Biochemist: Which surface does this 85-residue minibinder cover? Its target is a hemerythrin hhE cation binding domain-containing protein from Simiduia.

Target: MHPLMKTLQQDHYNFLKLLNCVQREVDMLESGQMERPFNVMLVVDALDYLKTYPEQWHHPLEDALVKKLHARADEQAKEVDWLMAEHKSLEAQTKIAQRVYQQIAAGHVVPRERLIEETRGFVHGQLAHIHRENARLYPLLIRLLTDDDMDAVAEAVPEREDGLFGSLQRAQYQHLGAELVHEAAMTQGQRPEKDGGFVKSGL

Starting binder: MSREIKQFLYYLRIYFRDPEDSERVVLRLIRRLLRLIRRSPGLTDEDFAEIRATIRNVLRVVFGGDGGDEIIDRFLRELDALARR

Modelled complex:
């Protein structure tokens, strides 16, 4: 498998861990438990992260791969023409979710059910997108693009550091990163082998 | 202001629609916040002003106009005592 596809697949495992972490936080808020306050700052950091490496490198790279796929196998590439529109929709959903959290940070009081709805909607949209890419997009790319095609795309999209999962974690993500490590330790004790990096989604 | 206090303030700004549920939850959270502030030296006058505004705004939303003023005054006096320790 070409190193670019390995990177994109690893990115999906990383994003799924992030999204499952947010999902568990909003599940706790929805359940009504009050042992600890809902971790607003965790979700703020997750939303901010998604606007960096994922939106600025991962999505553009996938968009460029679909363009290369059209040049190689136009009829099969039409089956994944939903990708660019779906990326734009996800980016808009992230902005909408951020606005709710920005209201909280600005001192506004926000209804609990609105926060749950917006956060859950964004998580489910991102999860569904990742699953669709894994099921529909990535098999086509791996089967139909050559190593030269993938090398050309990698050169055309400037490499960008992953500030959360990369070798040099940004200081702003240190608490999010620590929570992700803590949750990984908790799930290692439980184990289903078909987990696919999800804590609970059943993927 | 520490991340812990900020997380409590942000959570206080998430209110519930059922007034009885919101009242009990909010009062518990404010008491926990005051305990955390008591353990947290180095808060500025600006930090205390933000905490005061959050407590006032949340209690006004949850309790409305009637009983809320007395409850607000009680918690703000407690906060002011912490600011002057």
């Amino acid at each position: 498998m070409h190193p670019l596809m390995k990177t994109l697949q690893q990115d999906h495992y990383n994003f799924l861990k992030l999204l499952n972490c947010v999902q568990r936080e909003v599940d706790m808020l929805e359940s009504g438990q009050m042992e600890r306050p809902f971790n607003v700052m965790l979700v703020v950091d997750a939303l901010d992260y998604l606007k960096t490496y994922p939106e600025q490198w991962h999505h553009p790279l996938e968009d460029a791969l679909v363009k290369k796929l059209h040049a190689r196998a136009d009829e099969q590439a039409k089956e994944v023409d939903w990708l660019m529109a779906e990326h734009k929709s996800l980016e808009a959903q992230t902005k909408i979710a951020q606005r709710v959290y920005q209201q909280i940070a600005a001192g506004h009081v926000v209804p609990r059910e609105r926060l749950i709805e917006e956060t859950r909607g964004f998580v489910h949209g991102q999860l569904a997108h990742i699953h669709r890419e894994n099921a529909r997009l990535y098999p086509l790319l791996i089967r139909l693009l050559t190593d030269d095609d993938m090398d050309a795309v990698a050169e055309a999209v400037p490499e960008r550091e992953d500030g959360l999962f990369g070798s040099l974690q940004r200081a702003q993500y240190q608490h999010l990163g620590a929570e992700l490590v803590h949750e990984a330790a908790m799930t290692q004790g439980q184990r289903p082998e078909k987990d696919g990096g999800f804590v609970k989604s059943g993927l | 202001m520490s991340r812990e206090i900020k997380q409590f303030l942000y959570y206080l700004r998430i209110y519930f629609r059922d007034p009885e549920d919101s009242e009990r939850v909010v009062l518990r959270l404010i008491r926990r916040l005051l305990r955390l502030i008591r353990r947290s030296p180095g808060l500025t006058d600006e930090d205390f002003a933000e905490i005061r505004a959050t407590i006032r705004n949340v209690l006004r939303v949850v309790f409305g106009g009637d009983g809320g003023d007395e409850i607000i005054d009680r918690f703000l006096r407690e906060l002011d005592a912490l600011a002057r320790r």

Structural biologist: Mainly two loops and the helices beside them, around target residues 29–45 and 104–116. All structures and binding effects here are computed, not measured, and may be mistaken.

Biochemist: What is the expected effect of R13->I with L29->I in the binder?

Structural biologist: They are expected to diminish binding greatly. Isoleucine 13 still touches target I104 and G107 but loses arginine's hydrogen bond to the I104 backbone, while binder position 29 lets go of target M34. Either loss could matter. The start remains the running best.

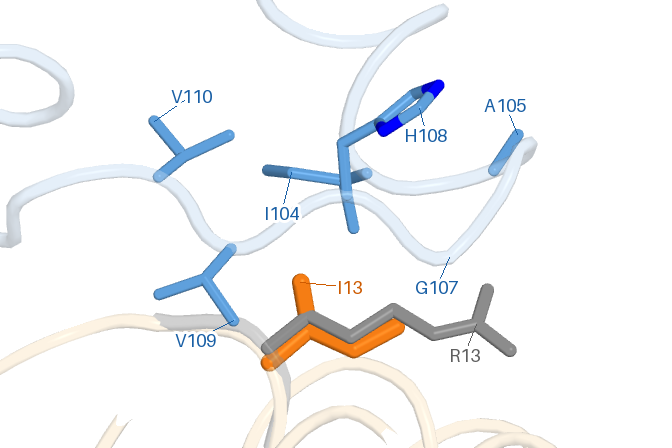
R13->I near target I104, G107 and V110, with the old side chain gray, the new one orange and target residues blue. In every panel, a dashed line is a polar contact in that particular model; the description keeps to bonds found in a majority of the models.

Biochemist: What affinity change is expected for the N57->K variant?

Structural biologist: A predicted increase, making this the running best. From the binder's third helix, asparagine only grazes target G107. The longer lysine hydrogen-bonds to that residue's backbone and rests against target V109, which binder V61 stops touching. The added reach probably explains the gain.

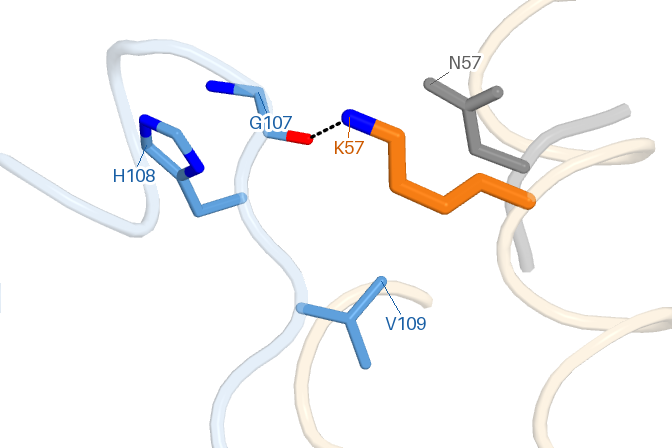
N57->K beside target G107, H108 and V109.

Biochemist: Assume R13->M is introduced. Is binding predicted to rise or drop?

Structural biologist: To drop sharply. Methionine lies against target I104, G107 and H108 and keeps the main-chain bond to V110, but its side chain cannot donate a hydrogen bond to the I104 backbone. Nonpolar contact seems a poor replacement.

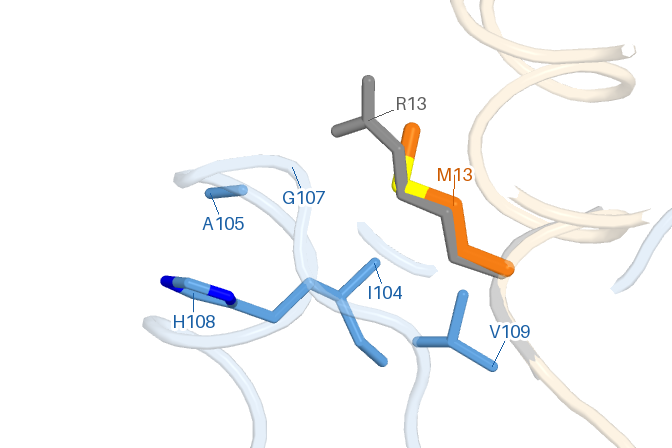
R13->M beside target I104, G107 and H108.

Biochemist: Would Y10->N be a step forward or backward?

Structural biologist: A step backward in predicted binding. On the binder's first helix, the tyrosine covers target V40, M41, I104 and A105. Small, polar asparagine reaches only V40 and I104, probably leaving this hydrophobic patch poorly filled.

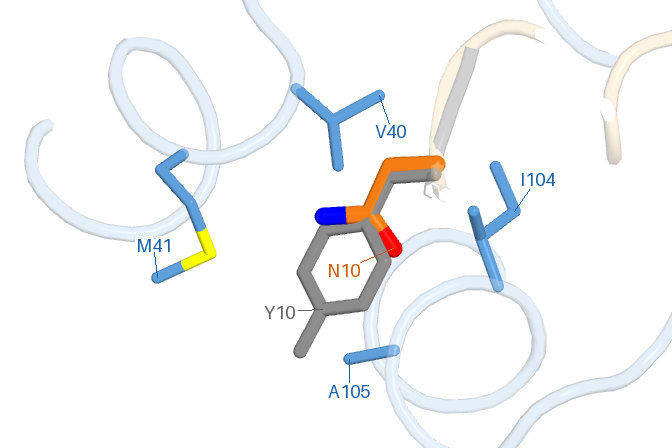
Y10->N among target V40, M41, I104 and A105.

Biochemist: Say whether Y10->L with I14->N raises binding.

Structural biologist: It doesn't; predicted binding falls steeply. The variant cannot be placed reliably on the target, so its contacts are unknown. It gives up both the Y10 ring and an isoleucine nestled among target F38, I104, R112 and L115, plausibly weakening the hydrophobic center of the interface.

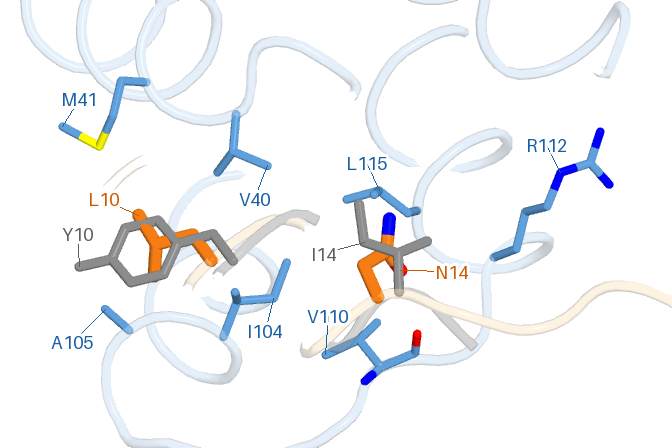
Y10->L and I14->N with target V40, M41, I104, R112 and L115.

Biochemist: What effect is Y11->F expected to have?

Structural biologist: Essentially none on predicted binding, and it is not kept. Phenylalanine loses touch with target L29 but still meets M34, P37 and F38, suggesting that the ring matters more than the hydroxyl in this design.

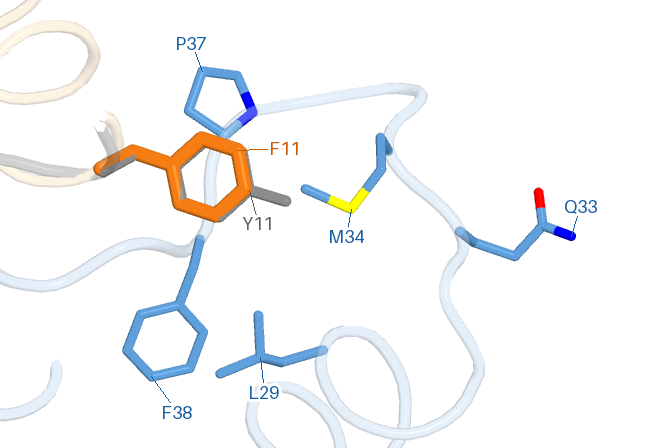
Y11->F near target L29, M34, P37 and F38.

Biochemist: How is affinity expected to change with Y15->M and F16->I?

Structural biologist: A large decrease is predicted. In this binder loop, methionine keeps the main-chain bonds to target V110 and R112 and contact with V109, but loses tyrosine's packing against V110 and P111. Isoleucine loses phenylalanine's contact with target R112. Losing either ring could contribute.

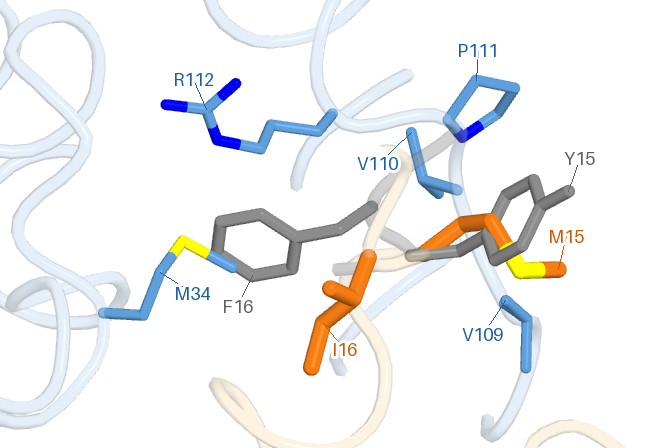
Y15->M and F16->I beside target V109, V110, P111 and R112.

Biochemist: Suppose Q7->L is introduced. Is binding predicted to move?

Structural biologist: No, it is predicted to stay level, so Q7 remains. Glutamine touches target N39, and leucine adds P37 and M41, yet the wider contact brings no evident benefit.

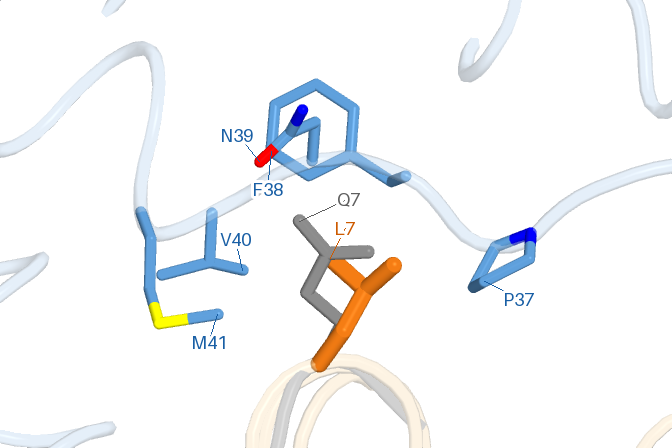
Q7->L near target P37, N39 and M41.

Biochemist: Which way would V58->E take this binder?

Structural biologist: Backward: modelled binding worsens. Both side chains merely brush target V109, so the contacts do not explain the decline.

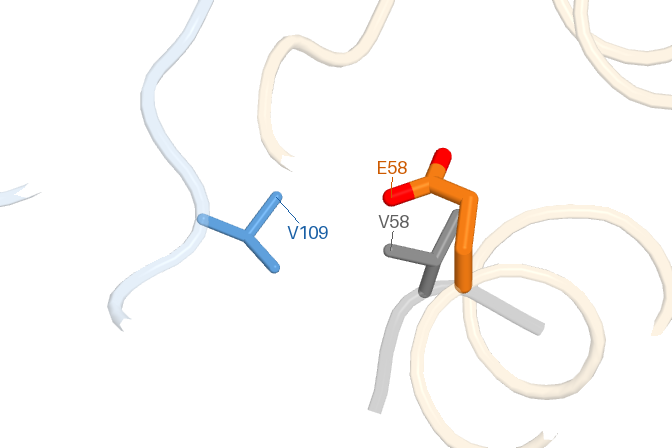
V58->E near target V109.

Biochemist: Does Y15->E with R39->D raise binding?

Structural biologist: It does in the prediction, and both join the running best. Glutamate gives up tyrosine's packing against target V109 and V110 but retains P111 and backbone hydrogen bonds with V110 and R112. Its charge may suit the positive R112. Binder Y11 also gains a hydrogen bond to the backbone of target M34, while binder F16 leaves target R112. Binder position 39 makes no lasting target contact before or after, but neither substitution can be credited alone.

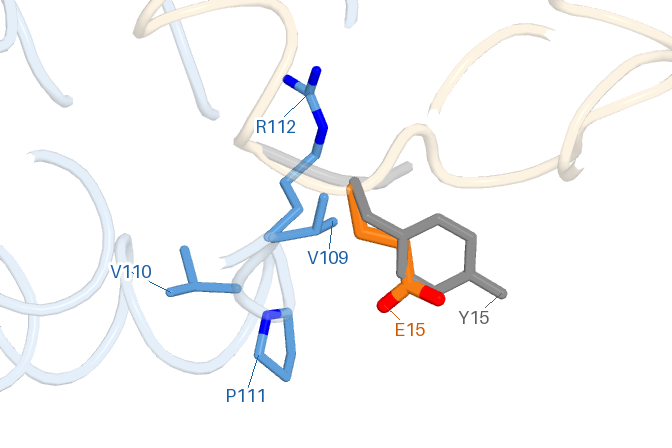
Y15->E beside target V110, P111 and R112.

Biochemist: What is the expected effect of Q7->N?

Structural biologist: It is expected to enhance binding, and is carried forward. Glutamine at this stage hydrogen-bonds to the backbone of target P37. Asparagine, one methylene shorter, instead bonds to the backbones of target F38, V40 and M41, lying against N39 and M41. Its amide can both donate and accept, and appears well placed for this stretch of main chain.

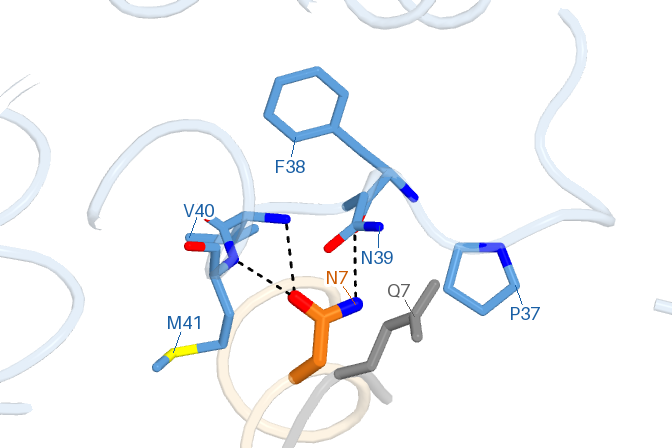
Q7->N beside target F38, N39, V40 and M41.

Biochemist: What affinity change is expected for N7->L?

Structural biologist: A predicted decrease. Leucine touches target P37, N39 and M41 but cannot make asparagine's side-chain hydrogen bonds. That it matches glutamine yet trails asparagine suggests those particular bonds provide the advantage.

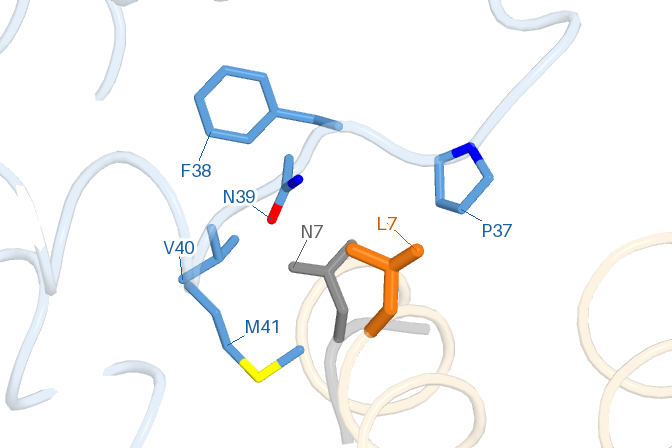
N7->L near target P37, N39 and M41.

Biochemist: Assume N7->W and R32->Y come together. Is binding predicted to rise or drop?

Structural biologist: To drop a long way. Tryptophan lies along target residues 36–39 and bonds to the P37 and F38 backbones, losing the bonds to V40 and M41. Tyrosine, on the binder's second helix, forfeits arginine's bond to the backbone of target E35. The two effects cannot be separated.

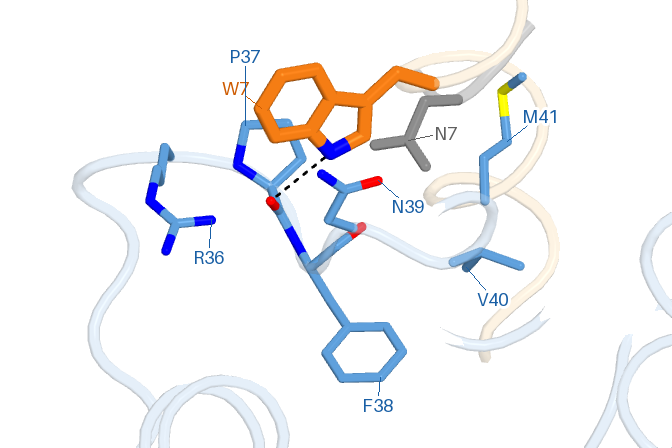
N7->W alongside target R36, P37, F38 and N39.

Biochemist: Would N7->Q with E15->D be a step forward or backward?

Structural biologist: A big step backward for predicted binding. Glutamine keeps the bond to the backbone of target M41 but misses F38 and V40. Aspartate makes main-chain bonds to target V110 and R112, and touches V109 instead of P111. Both substitutions preserve the functional group, so length seems to matter at one or both positions.

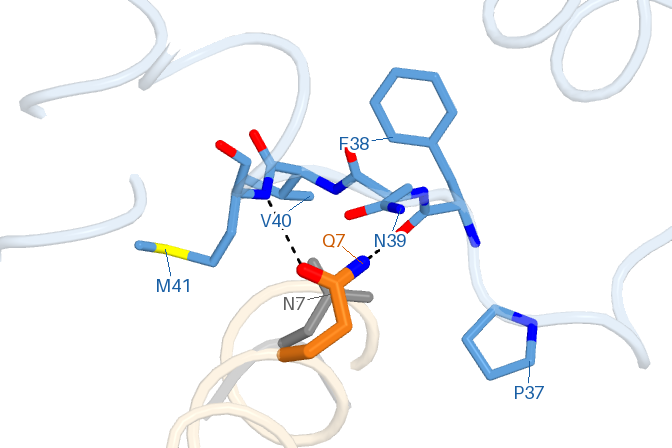
N7->Q near target F38, V40 and M41.

Biochemist: Say whether F8->I with F16->E raises binding.

Structural biologist: It doesn't; computed binding is flat, and neither is kept. Isoleucine retains little of phenylalanine's contact with target P37, which binder L29 and R32 now touch. Glutamate trades contact with target M34 for a salt bridge to R112. Gains and losses may cancel.

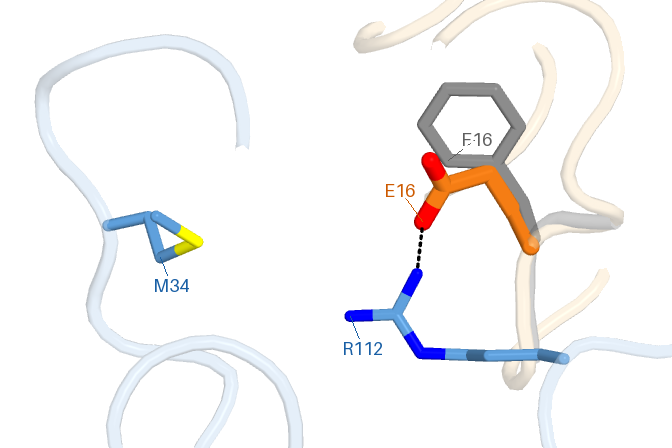
F16->E with target M34 and R112.

Biochemist: What is E15->M expected to do?

Structural biologist: It is expected to diminish binding. Methionine makes main-chain bonds to target V110 and R112, but moves from P111 to V109 and carries no charge. Binder Y11 also loses its bond to target M34. The aspartate variant likewise loses target P111, hinting that fit matters alongside charge.

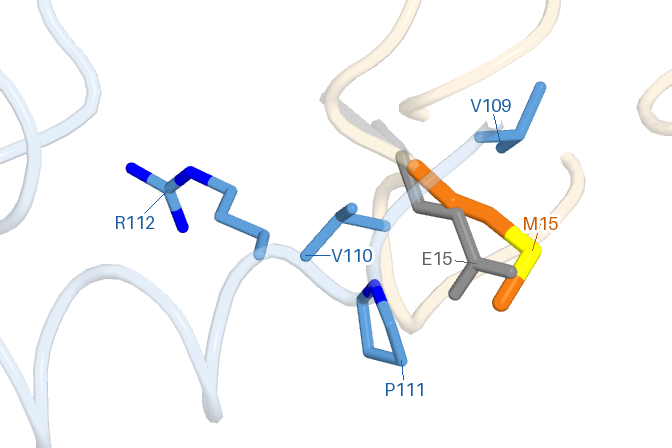
E15->M beside target V109, P111 and R112.

Biochemist: What is the expected affinity change for R13->G?

Structural biologist: A large predicted decrease. The main-chain bond to target V110 survives, but the hydrogen bond to I104 and the packing against I104 and G107 vanish. Glycine may also loosen the binder's helix, though the missing I104 bond is what it shares with isoleucine and methionine.

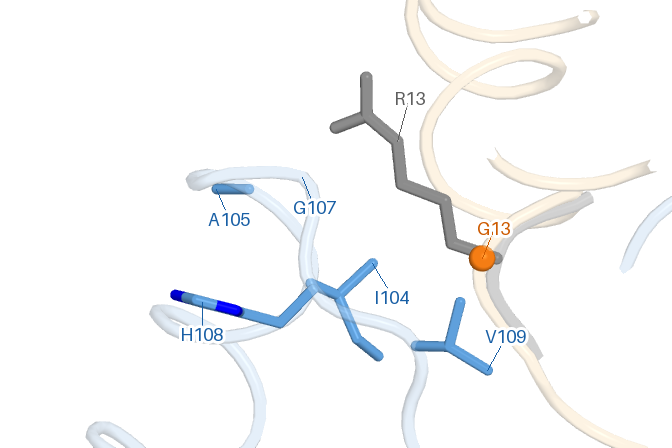
R13->G near target I104 and G107.

Biochemist: Which design is best overall?

Structural biologist: The one carrying Q7->N, Y15->E, R39->D and N57->K. It is predicted to bind far better than the start, with a confidently modelled interface.

Final binder: MSREIKNFLYYLRIEFRDPEDSERVVLRLIRRLLRLIRDSPGLTDEDFAEIRATIRKVLRVVFGGDGGDEIIDRFLRELDALARR

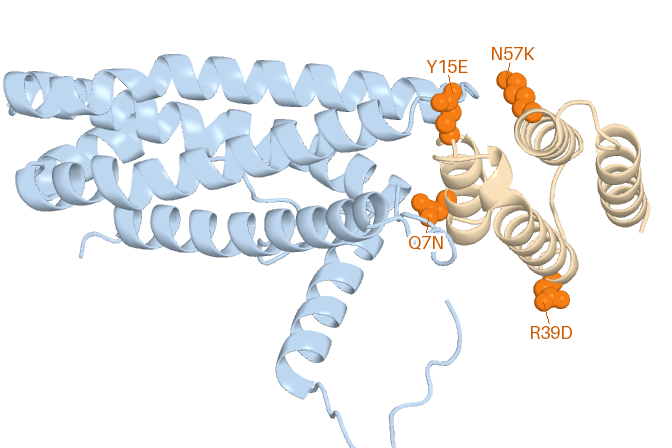
The final complex, with the target pale blue, the binder pale orange and side chains that differ from the start as orange spheres.

Biochemist: So what does this target want from a binder?

Structural biologist: The predictions favor hydrogen bonds to the target's backbone around a hydrophobic center. That means a short amide at binder position 7 for target F38, V40 and M41, arginine at 13 for target I104, and lysine at 57 for target G107. In the center, they favor aromatic rings at binder positions 10 and 11, and probably a hydrophobic residue at 14. Glutamate is favored at binder position 15, beside target P111 and R112, though its gain over tyrosine comes paired with R39->D.

They argue against replacing binder R13, trading N7 or E15 for nonpolar side chains, shrinking Y10 or placing glutamate at 58. Even conservative changes in length deserve caution where a polar group has to meet the target's backbone.